Researcher: The target is an SMP-30/Gluconolactonase/LRE-like region domain-containing protein from Rotaria.

Target sequence: MMIFFFFSLIAVIPNIPANARWTPNGVTVAGGHGQGNATNQFSNPLDLFVDDDQTMVIADYWNHRIIQWKMGDMNGQVVAGGTGQGNRLNQLSFPSNVLIDKETDSLLICDQGNQRVLRWSRRSGTIQGEILFDNMDCYGLAMDDQRYLYISDTHKDEVRRYQIGDKKGILVAGGNGKGDGLNQLNEPTYIFVDQQQTVYVSDKRNHRVMKWNQGAKDGIVVAGGQDKGNALTQLSYPNGLFIDTLGTLYVADSGNHRVMYWLKGAKQGTVIVGENGKGERTNHLNAPDGLSFDRHGNLYIADYWNHRVQRFSIK

Starting binder: MYRVLVRLLNDMLEIGVKVWNEDGKQFSSRYIFPIDEDEEPSDDELDALAEEPVAESIEEWRKQ

Predicted structure:
């Protein structure tokens, strides 16, 4: 009898109930020992990816390295970069995004300061990355179940979909000049792609989250887009995002120091955490950027200016 | 050669500058500027704000 293991190409997406709530006080699960470059510190962690065993990989942006942090450990481990900022293949410069590709057992990294996307093997003894794509001002990365890689470009104000091994991508969002029109973007950052190849993008300087159905020429505003502000209808510099199986949108509303969810079709969001302004308390955030969910529905946030990763448990 | 990375947040602007040559001599710097949270700097205004950071970073790179 053959035993079949069903392996996801990305982390398992949790089933989050529509009435889900999270603890209002987080727990520091990585960093939180001040700004620095020790293995228990970060300098402005920008993004993270949470694997199925709750191991985190964290883009330690101003330390130019990727840190792997196993749950419960007192220190992380440098798994990419960390040999000095630079453009050599053993170096990084301002890594903005990181994913784990389980099929190849590698990291996919937007090496933003070097205008390239790297693949970096997680096998022991790996000392350098491999360039998958270059000549782009990448920020966000997403991989779909068909193994297409979606990359945001903050200078061209577009999202393109790539097949790894091919140099040319297909335009899937924006790409009609910088602007606030429905076919435009202004500094797109994070991307999420669902099983229908619907592209969600944080349109950071337009203070909105946009959705492009497969093949669509125009996007649809799904959160914010009511000018920059802190009302429940508004966002300010949105970044990390996630869409659950019910179509609920989760967004790091970075400029308002909060994380919100927006039910499918909702005209306003609900605050999960960070309602009382920026701060260092366990119920505060300071410019939260990347976010991720584990398979149990717990929320992990790169708490950028607090130099820590916070976990908020689902109740 | 240099590269400028700009991060605009609600009440602050971060500017990262990296200066290098083909021999691998490099210098990087970080600048943080408060801004009015009601302001939306244009690309031209961001470029202008980066001019002094770039000049200072090139000068520091040369001193190494």
């Amino acid at each position: 009898m053959m035993i079949f293991f069903f392996f996801s190409l990305i982390a398992v997406i949790p089933n989050i109930p529509a009435n889900a709530r999270w603890t209002p006080n987080g727990v520091t699960v990585a960093g939180g020992h001040g700004q620095g470059n020790a293995t228990n510190q970060f300098s402005n962690p920008l993004d993270l990816f949470v694997d199925d065993d709750q191991t985190m990989v964290i883009a330690d942006y101003w330390n130019h390295r990727i840190i792997q942090w196993k749950m419960g450990d007192m220190n992380g481990q440098v798994v990419a970069g960390g040999t000095g900022q630079g453009n050599r293949l053993n170096q990084l410069s301002f890594p903005s995004n990181v994913l784990i590709d389980k099929e190849t057992d590698s990291l996919l990294i937007c090496d933003q300061g070097n205008q390239r996307v790297l693949r970096w093997s997680r096998r022991s003894g790996t000392i350098q990355g491999e360039i998958l794509f270059d000549n782009m001002d990448c920020y966000g990365l997403a991989m779909d179940d068909q193994r297409y890689l979606y990359i945001s470009d903050t200078h061209k104000d577009e999202v393109r979909r790539y097949q790894i091994g091919d140099k040319k991508g297909i335009l899937v969002a924006g790409g009609n000049g910088k602007g606030d029109g429905l076919n435009q973007l202004n500094e797109p950052t994070y991307i999420f792609v669902d099983q229908q190849q619907t592209v969600y993008v944080s349109d950071k300087r337009n203070h909105r989250v946009m959705k492009w159905n497969q093949g669509a020429k125009d996007g649809i505003v799904v959160a914010g887009g009511q000018d920059k502000g802190n009302a429940l209808t508004q966002l300010s510099y949105p970044n990390g995002l996630f869409i659950d199986t019910l179509g609920t949108l989760y967004v790091a509303d970075s400029g308002n120091h909060r994380v919100m969810y927006w039910l499918k079709g909702a005209k306003q969001g609900t605050v999960i955490v960070g309602e009382n302004g920026k701060g260092e308390r366990t119920n505060h955030l300071n410019a939260p950027d990347g976010l991720s969910f584990d398979r149990h529905g717990n929320l992990y946030i790169a708490d950028y200016w607090n130099h820590r990763v916070q976990r908020f448990s689902i109740k | 050669m240099y590269r400028v990375l700009v991060r605009l947040l609600n009440d602050m602007l971060e500017i990262g500058v990296k200066v290098w040559n083909e021999d691998g001599k490099q210098f990087s710097s970080r600048y943080i500027f408060p801004i009015d949270e009601d302001e939306e700097p244009s690309d031209d205004e961001l470029d202008a704000l980066a001019e002094e950071p770039v000049a200072e970073s090139i000068e520091e790179w040369r001193k190494q």

All structures and binding effects here are inferred by computation, not observed.

What happens when the binder takes N10Y, in a loop, and S28L, in its third strand?

Modeller: Predicted binding is essentially unchanged. Asn10 hydrogen-bonds to the target's Lys228 and Gly255 backbone, whereas tyrosine just rests against Gly255. Leu28 gives up serine's hydrogen bond to target Gln85 but packs against it and against Trp62, His64 and Phe94. Gains and losses may cancel. The starting binder remains the working design.

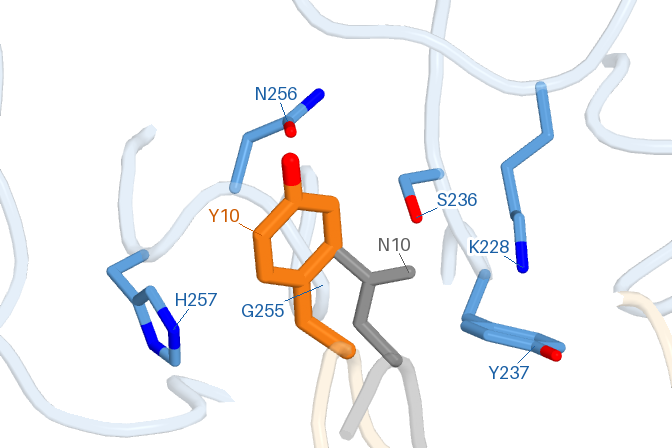
N10Y with the old side chain in gray, the new in orange, and target residues including Lys228, Tyr237 and Gly255 in blue. The close-ups each come from a single predicted structure, whose polar contacts are dashed; the text counts only contacts that most of the models share.

Researcher: How about R30W in the third strand, with L46Q in the helix?

Modeller: Computed binding goes down sharply, so both are dropped. Binder Arg30 hydrogen-bonds to the target's Asn44 and lies against Trp62, while binder Leu46 only grazes target Arg205. The mutant cannot be placed reliably, leaving its contacts unknown. Losing arginine's long, flexible hydrogen-bond donor is a plausible cause, though the two mutations are not separated.

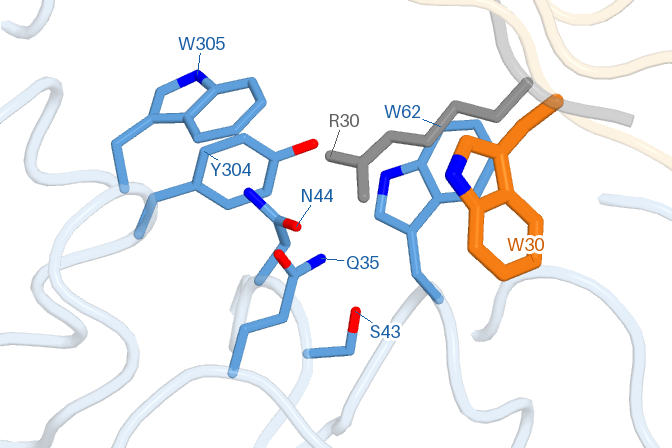
R30W near target Ser43, Asn44 and Trp62.

Researcher: And R7A in the first strand, together with L46I?

Modeller: That pair underperforms in silico, and its position on the target is uncertain. Binder Arg7 forms a salt bridge with target Asp289 and hydrogen-bonds to Tyr139 and Tyr304. Alanine's methyl group can do none of this. I suspect that matters more than reshaping the binder's peripheral Leu46, but cannot apportion the loss.

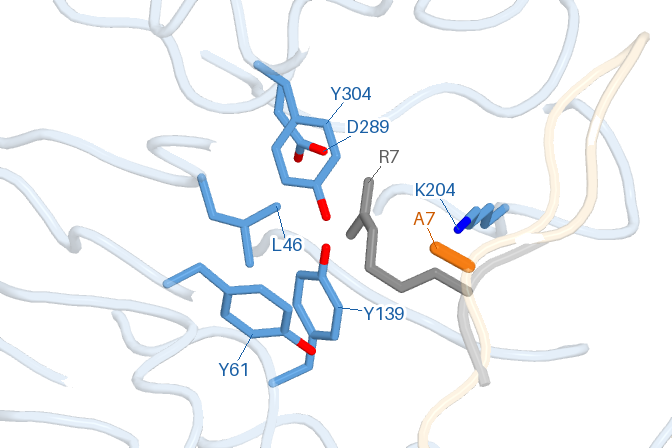
R7A among target Tyr139, Lys204, Asp289 and Tyr304.

Researcher: What do R3L in the first strand and E14D in the second do?

Modeller: Predicted affinity falls, and no dependable binding geometry emerges. Binder Arg3 pairs with target Asp137 and hydrogen-bonds to the backbone of Gln112 and Gly113, which leucine's side chain cannot do. Binder Glu14 hydrogen-bonds to target Tyr304 and Trp305 and packs against both. Aspartate keeps the charge but is one carbon shorter, so it may not reach. This mutant alone cannot say which is responsible.

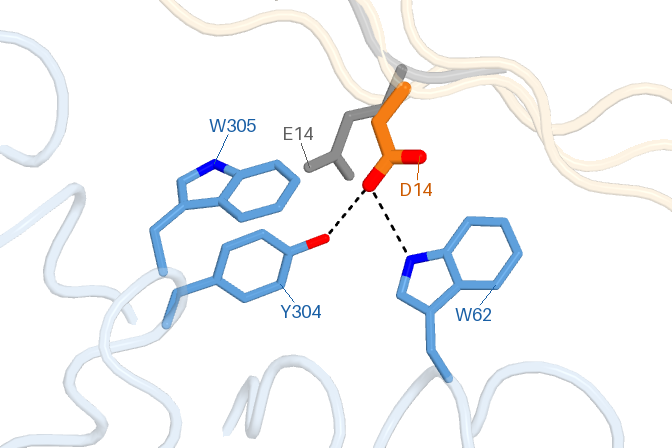
E14D beside target Trp62, Tyr304 and Trp305.

Researcher: Suppose R30W is paired with L5M, in the first strand.

Modeller: The combination is predicted to be very damaging. Binder Leu5 sits against the target's Phe94 and Gln112, and methionine would be similarly hydrophobic, though more flexible. With the docking uncertain, I cannot say whether it stays there. R30W now appears with two different partners, which raises suspicion about losing Arg30's hold on target Asn44 and Trp62.

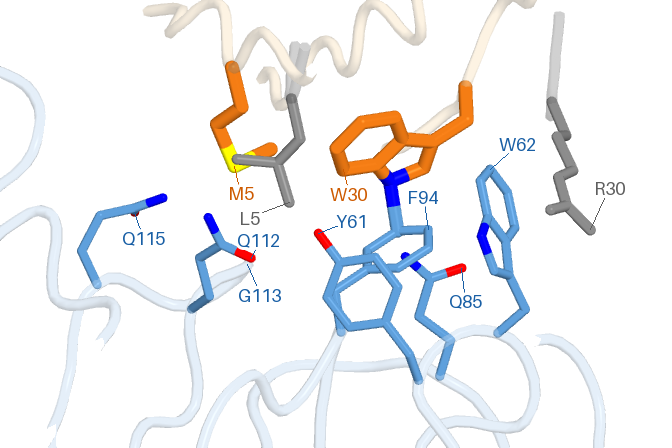
R30W and L5M with target Trp62, Phe94 and Gln112.

Researcher: What about R3L by itself?

Modeller: It is predicted to be tolerated, without displacing the working design. Leucine keeps contact with target Gly113 but loses the Asp137 salt bridge, the backbone hydrogen bonds and the packing on Gln115. Those interactions apparently add little, perhaps because water competes for them. This points to E14D, alone or in combination, as the problem in the earlier pair.

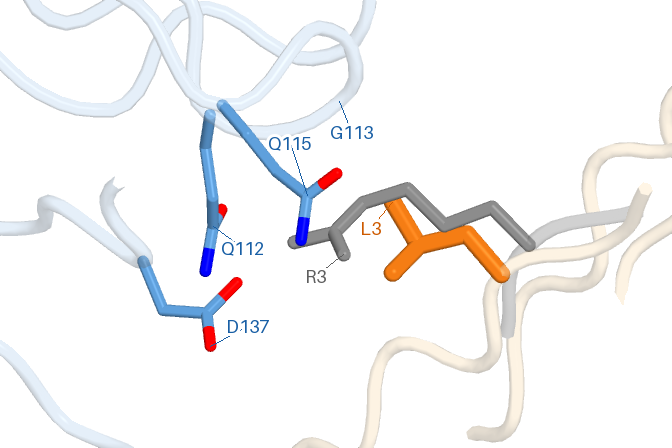
R3L near target Gln112, Gly113, Gln115 and Asp137.

Researcher: And N10Q combined with R30W?

Modeller: Predicted binding is greatly reduced, with no trustworthy model of the complex. Glutamine keeps binder Asn10's amide but extends it, which could disturb the hydrogen bonds to target Lys228 and Gly255. Yet the N10Y mutant loses those at no net predicted cost. R30W, shared by three heavily penalized mutants, is the likelier cause, although it is never tested alone.

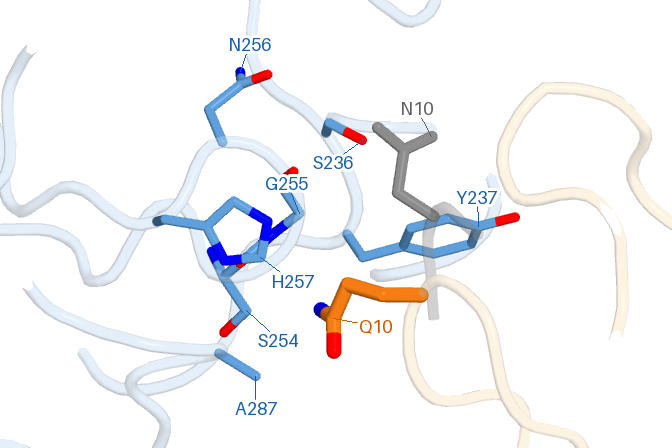
N10Q near target Ser236, Tyr237, Gly255 and Asn256.

Researcher: How does the binder fare with P41L, in the loop before the helix, plus L46F?

Modeller: Computed binding goes down a long way, and the mutant's placement is unresolved. The backbone of binder Pro41 hydrogen-bonds to target Arg205, which binder Leu46 only brushes. Leucine could make that same backbone bond, so the contacts do not explain the result. Removing proline's rigidity may loosen the loop, or phenylalanine may crowd the helix.

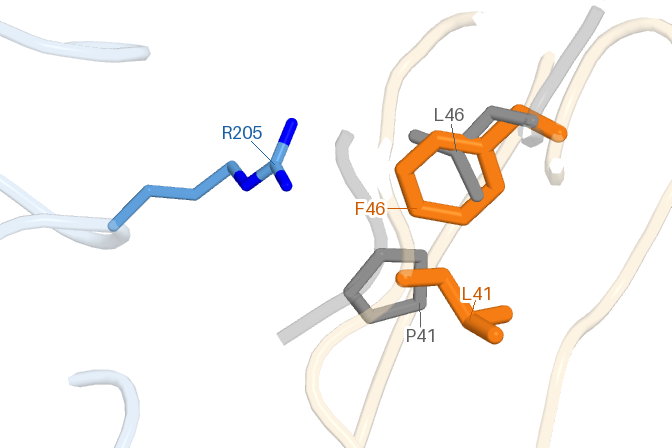
P41L and L46F with target Arg205.

Researcher: What does E40H do in that same loop?

Modeller: Predicted affinity falls. Binder Glu40 forms a salt bridge with target Lys228 and hydrogen-bonds to His207 and Tyr237. The new contacts cannot be read with confidence, but histidine has no negative charge to offer the lysine. Since this is a single mutation, it suggests that a carboxylate suits this basic patch.

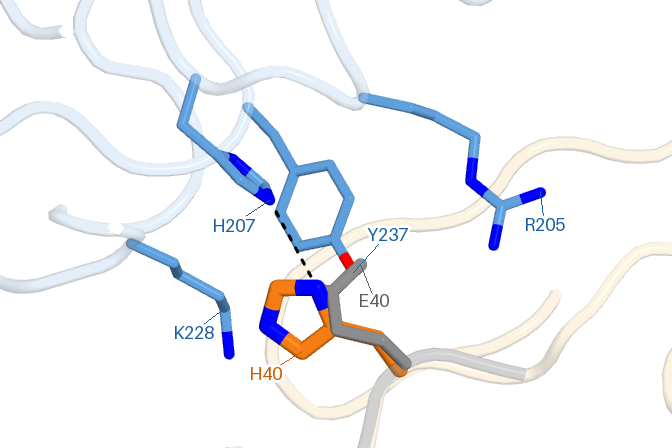
E40H among target Arg205, His207, Lys228 and Tyr237.

Researcher: How about L9F in the first strand, with S42T just before the helix?

Modeller: This mutant outperforms the working design in silico by a wide margin. Binder Leu9 only skims the target's Tyr237, Ala287 and Trp305, whereas phenylalanine packs against Ala287, Tyr304 and Trp305. The larger ring seems to fill an aromatic pocket that leucine leaves partly empty. Thr42 just grazes target Arg205, where serine has no lasting contact. Elsewhere, binder Lys18 and Arg30 gain hydrogen bonds to the target's Gly113 backbone and Ser43, respectively. Phe9 looks like the main contributor, though neither mutation is isolated. Both enter the working design.

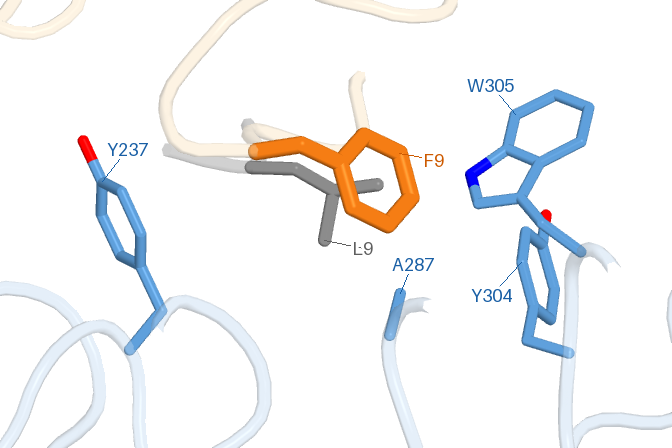
L9F with target Tyr237, Ala287, Tyr304 and Trp305.

Researcher: On that background, what is the effect of E14R?

Modeller: Predicted binding is severely reduced. In the working design, Glu14 hydrogen-bonds to target Trp62 and Tyr304 and packs against Trp62 and Trp305. Arginine is longer, oppositely charged and unable to accept a hydrogen bond from a tryptophan ring. The mutant finds no convincing fit, so a mismatch of size and polarity is my inference.

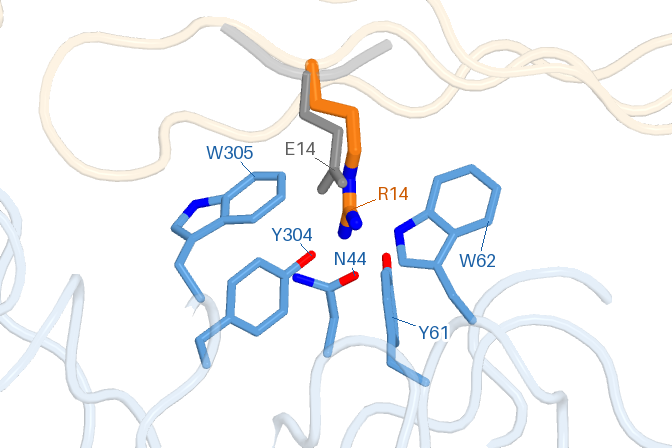
E14R laid onto the earlier design's pose, near target Trp62, Tyr304 and Trp305.

Researcher: What if the neighboring strand positions take L8F and F9M?

Modeller: Computed binding goes down, so the working design stays. Binder Phe8 packs against target Arg205 and Tyr237 just as leucine does. Met9 still touches target Ala287 and Trp305 but no longer reaches Tyr304. Binder Arg7 also loses its packing on target Tyr61, while Asn10 gains a hydrogen bond to target Asn256. The result fits a preference for a ring at position 9, although Phe8 could share the responsibility.

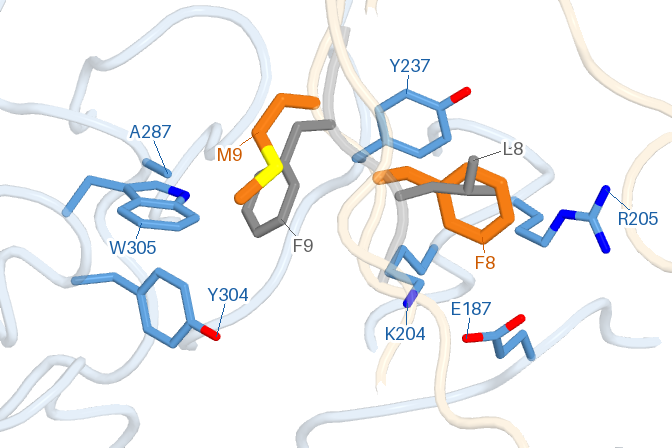
F9M and L8F with target Arg205, Tyr237, Ala287, Tyr304 and Trp305.

Researcher: And L5F together with R30A?

Modeller: The pair underperforms heavily in silico and has no well-defined place on the target. Alanine removes the side chain with which binder Arg30 hydrogen-bonds to target Ser43 and Asn44 and lies against Trp62. Phenylalanine might also be too bulky where binder Leu5 meets target Phe94 and Gln112. Either could contribute, but the pattern at position 30 now extends to a small replacement.

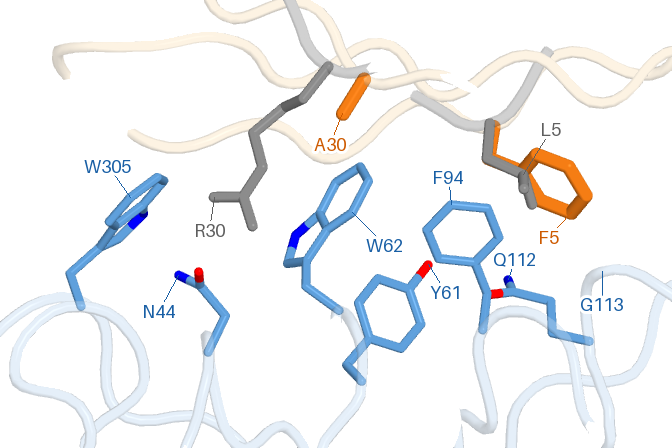
R30A and L5F near target Asn44, Trp62, Phe94 and Gln112.

Researcher: What comes of R7K with R30P?

Modeller: Predicted affinity falls steeply. Binder Lys7 preserves most of arginine's role, including the salt bridge to target Asp289 and the hydrogen bond to Tyr139, but loses the hydrogen bond to Tyr304. Binder Pro30 still touches target Trp62 but cannot bond to Ser43 or Asn44. Proline also lacks the backbone NH used in strand pairing, so it may distort the sheet. Consistent with that, binder Leu5 loses its packing on target Gln112, and Glu14 its packing on Trp305. The two mutations' shares remain uncertain.

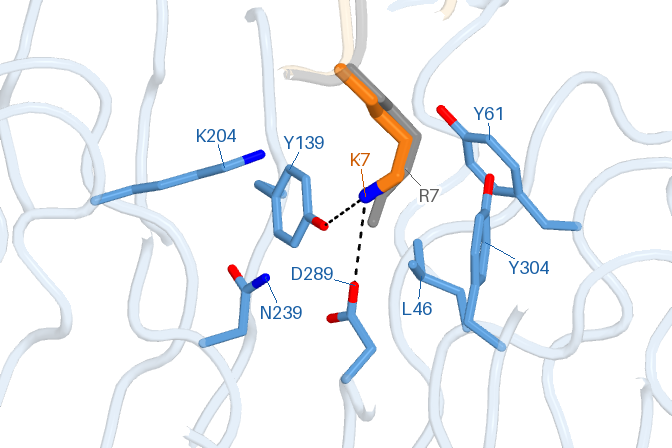
R7K among target Tyr61, Tyr139, Asp289 and Tyr304.

Researcher: What does L8H do on its own?

Modeller: It is predicted to be advantageous and joins the working design. Histidine packs against target Arg205 and Tyr237, the same partners as leucine, so those contacts alone do not explain the gain. A compact polar ring may suit this partly charged surface. Elsewhere, binder Glu40 gains packing on target His207 and Lys228, and binder Ser28 on target Phe94. Binder Arg7 also no longer sits close to the like-charged target Lys204, though Arg30 loses its bond to target Ser43.

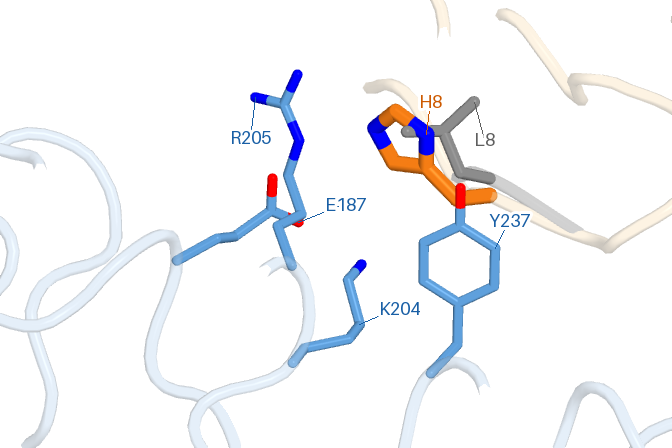
L8H with target Glu187, Lys204, Arg205 and Tyr237.

Researcher: With His8 in place, how does E14R fare?

Modeller: Computed binding again goes down sharply, without a reliable arrangement of the complex. Here binder Glu14 hydrogen-bonds to target Trp62 and Tyr304 and packs against both, as well as Trp305. The same result on two backgrounds, alongside the E14D pair, suggests that this site needs both glutamate's carboxylate and its length.

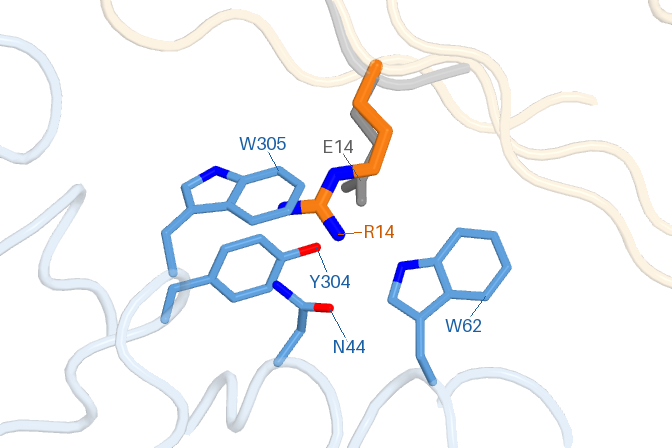
E14R laid onto the earlier design's pose, with target Asn44, Trp62, Tyr304 and Trp305.

Researcher: And R30P alone?

Modeller: It is predicted to be highly damaging and is not kept. Proline cannot supply binder Arg30's hydrogen bond to target Asn44, and the docking is too uncertain to tell whether contact with Trp62 survives. R30P could therefore account for the earlier loss without R7K. Strand distortion may contribute, but the tryptophan and alanine mutants suggest that arginine's side chain matters too.

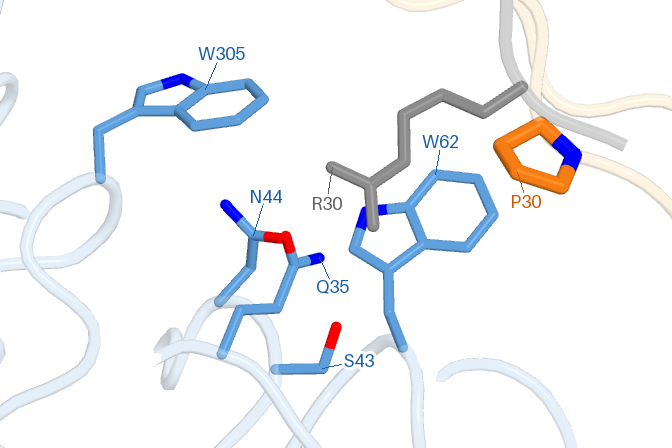
R30P near target Ser43, Asn44 and Trp62.

Researcher: Which design comes out best overall?

Modeller: The one carrying L8H, L9F and S42T. Its predicted binding is greatly improved over the start, and its interface is modelled with confidence.

Final binder: MYRVLVRHFNDMLEIGVKVWNEDGKQFSSRYIFPIDEDEEPTDDELDALAEEPVAESIEEWRKQ

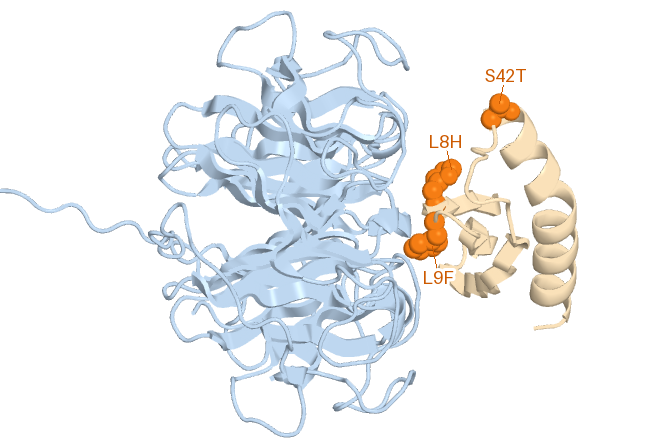
The whole final complex, with the target in pale blue, the binder in pale orange and side chains that differ from the start as orange spheres.

Researcher: What does this target want from a binder?

Modeller: The predictions favor close packing and well-placed polar groups around the target's aromatic cluster of Trp62, Tyr304 and Trp305. On the binder, that means phenylalanine at position 9 against Ala287, Tyr304 and Trp305, glutamate at 14 bonding to Trp62 and Tyr304, and arginine at 30 spanning Asn44 and Trp62. They also favor histidine at 8 beside target Arg205 and Tyr237, and glutamate at 40 facing His207 and Lys228. A long positive side chain at 7, reaching target Asp289, looks useful too, although that evidence comes only from paired mutations.

Binder position 3 tolerates leucine, and positions 10 and 28 tolerate at least one joint change. The predictions argue against replacing Arg30, especially with proline, against reversing or shortening Glu14, and against removing Glu40's charge. Changes to binder Leu5, Pro41 and Leu46 appear only in pairs with reduced predicted binding, so keeping those residues is the cautious choice.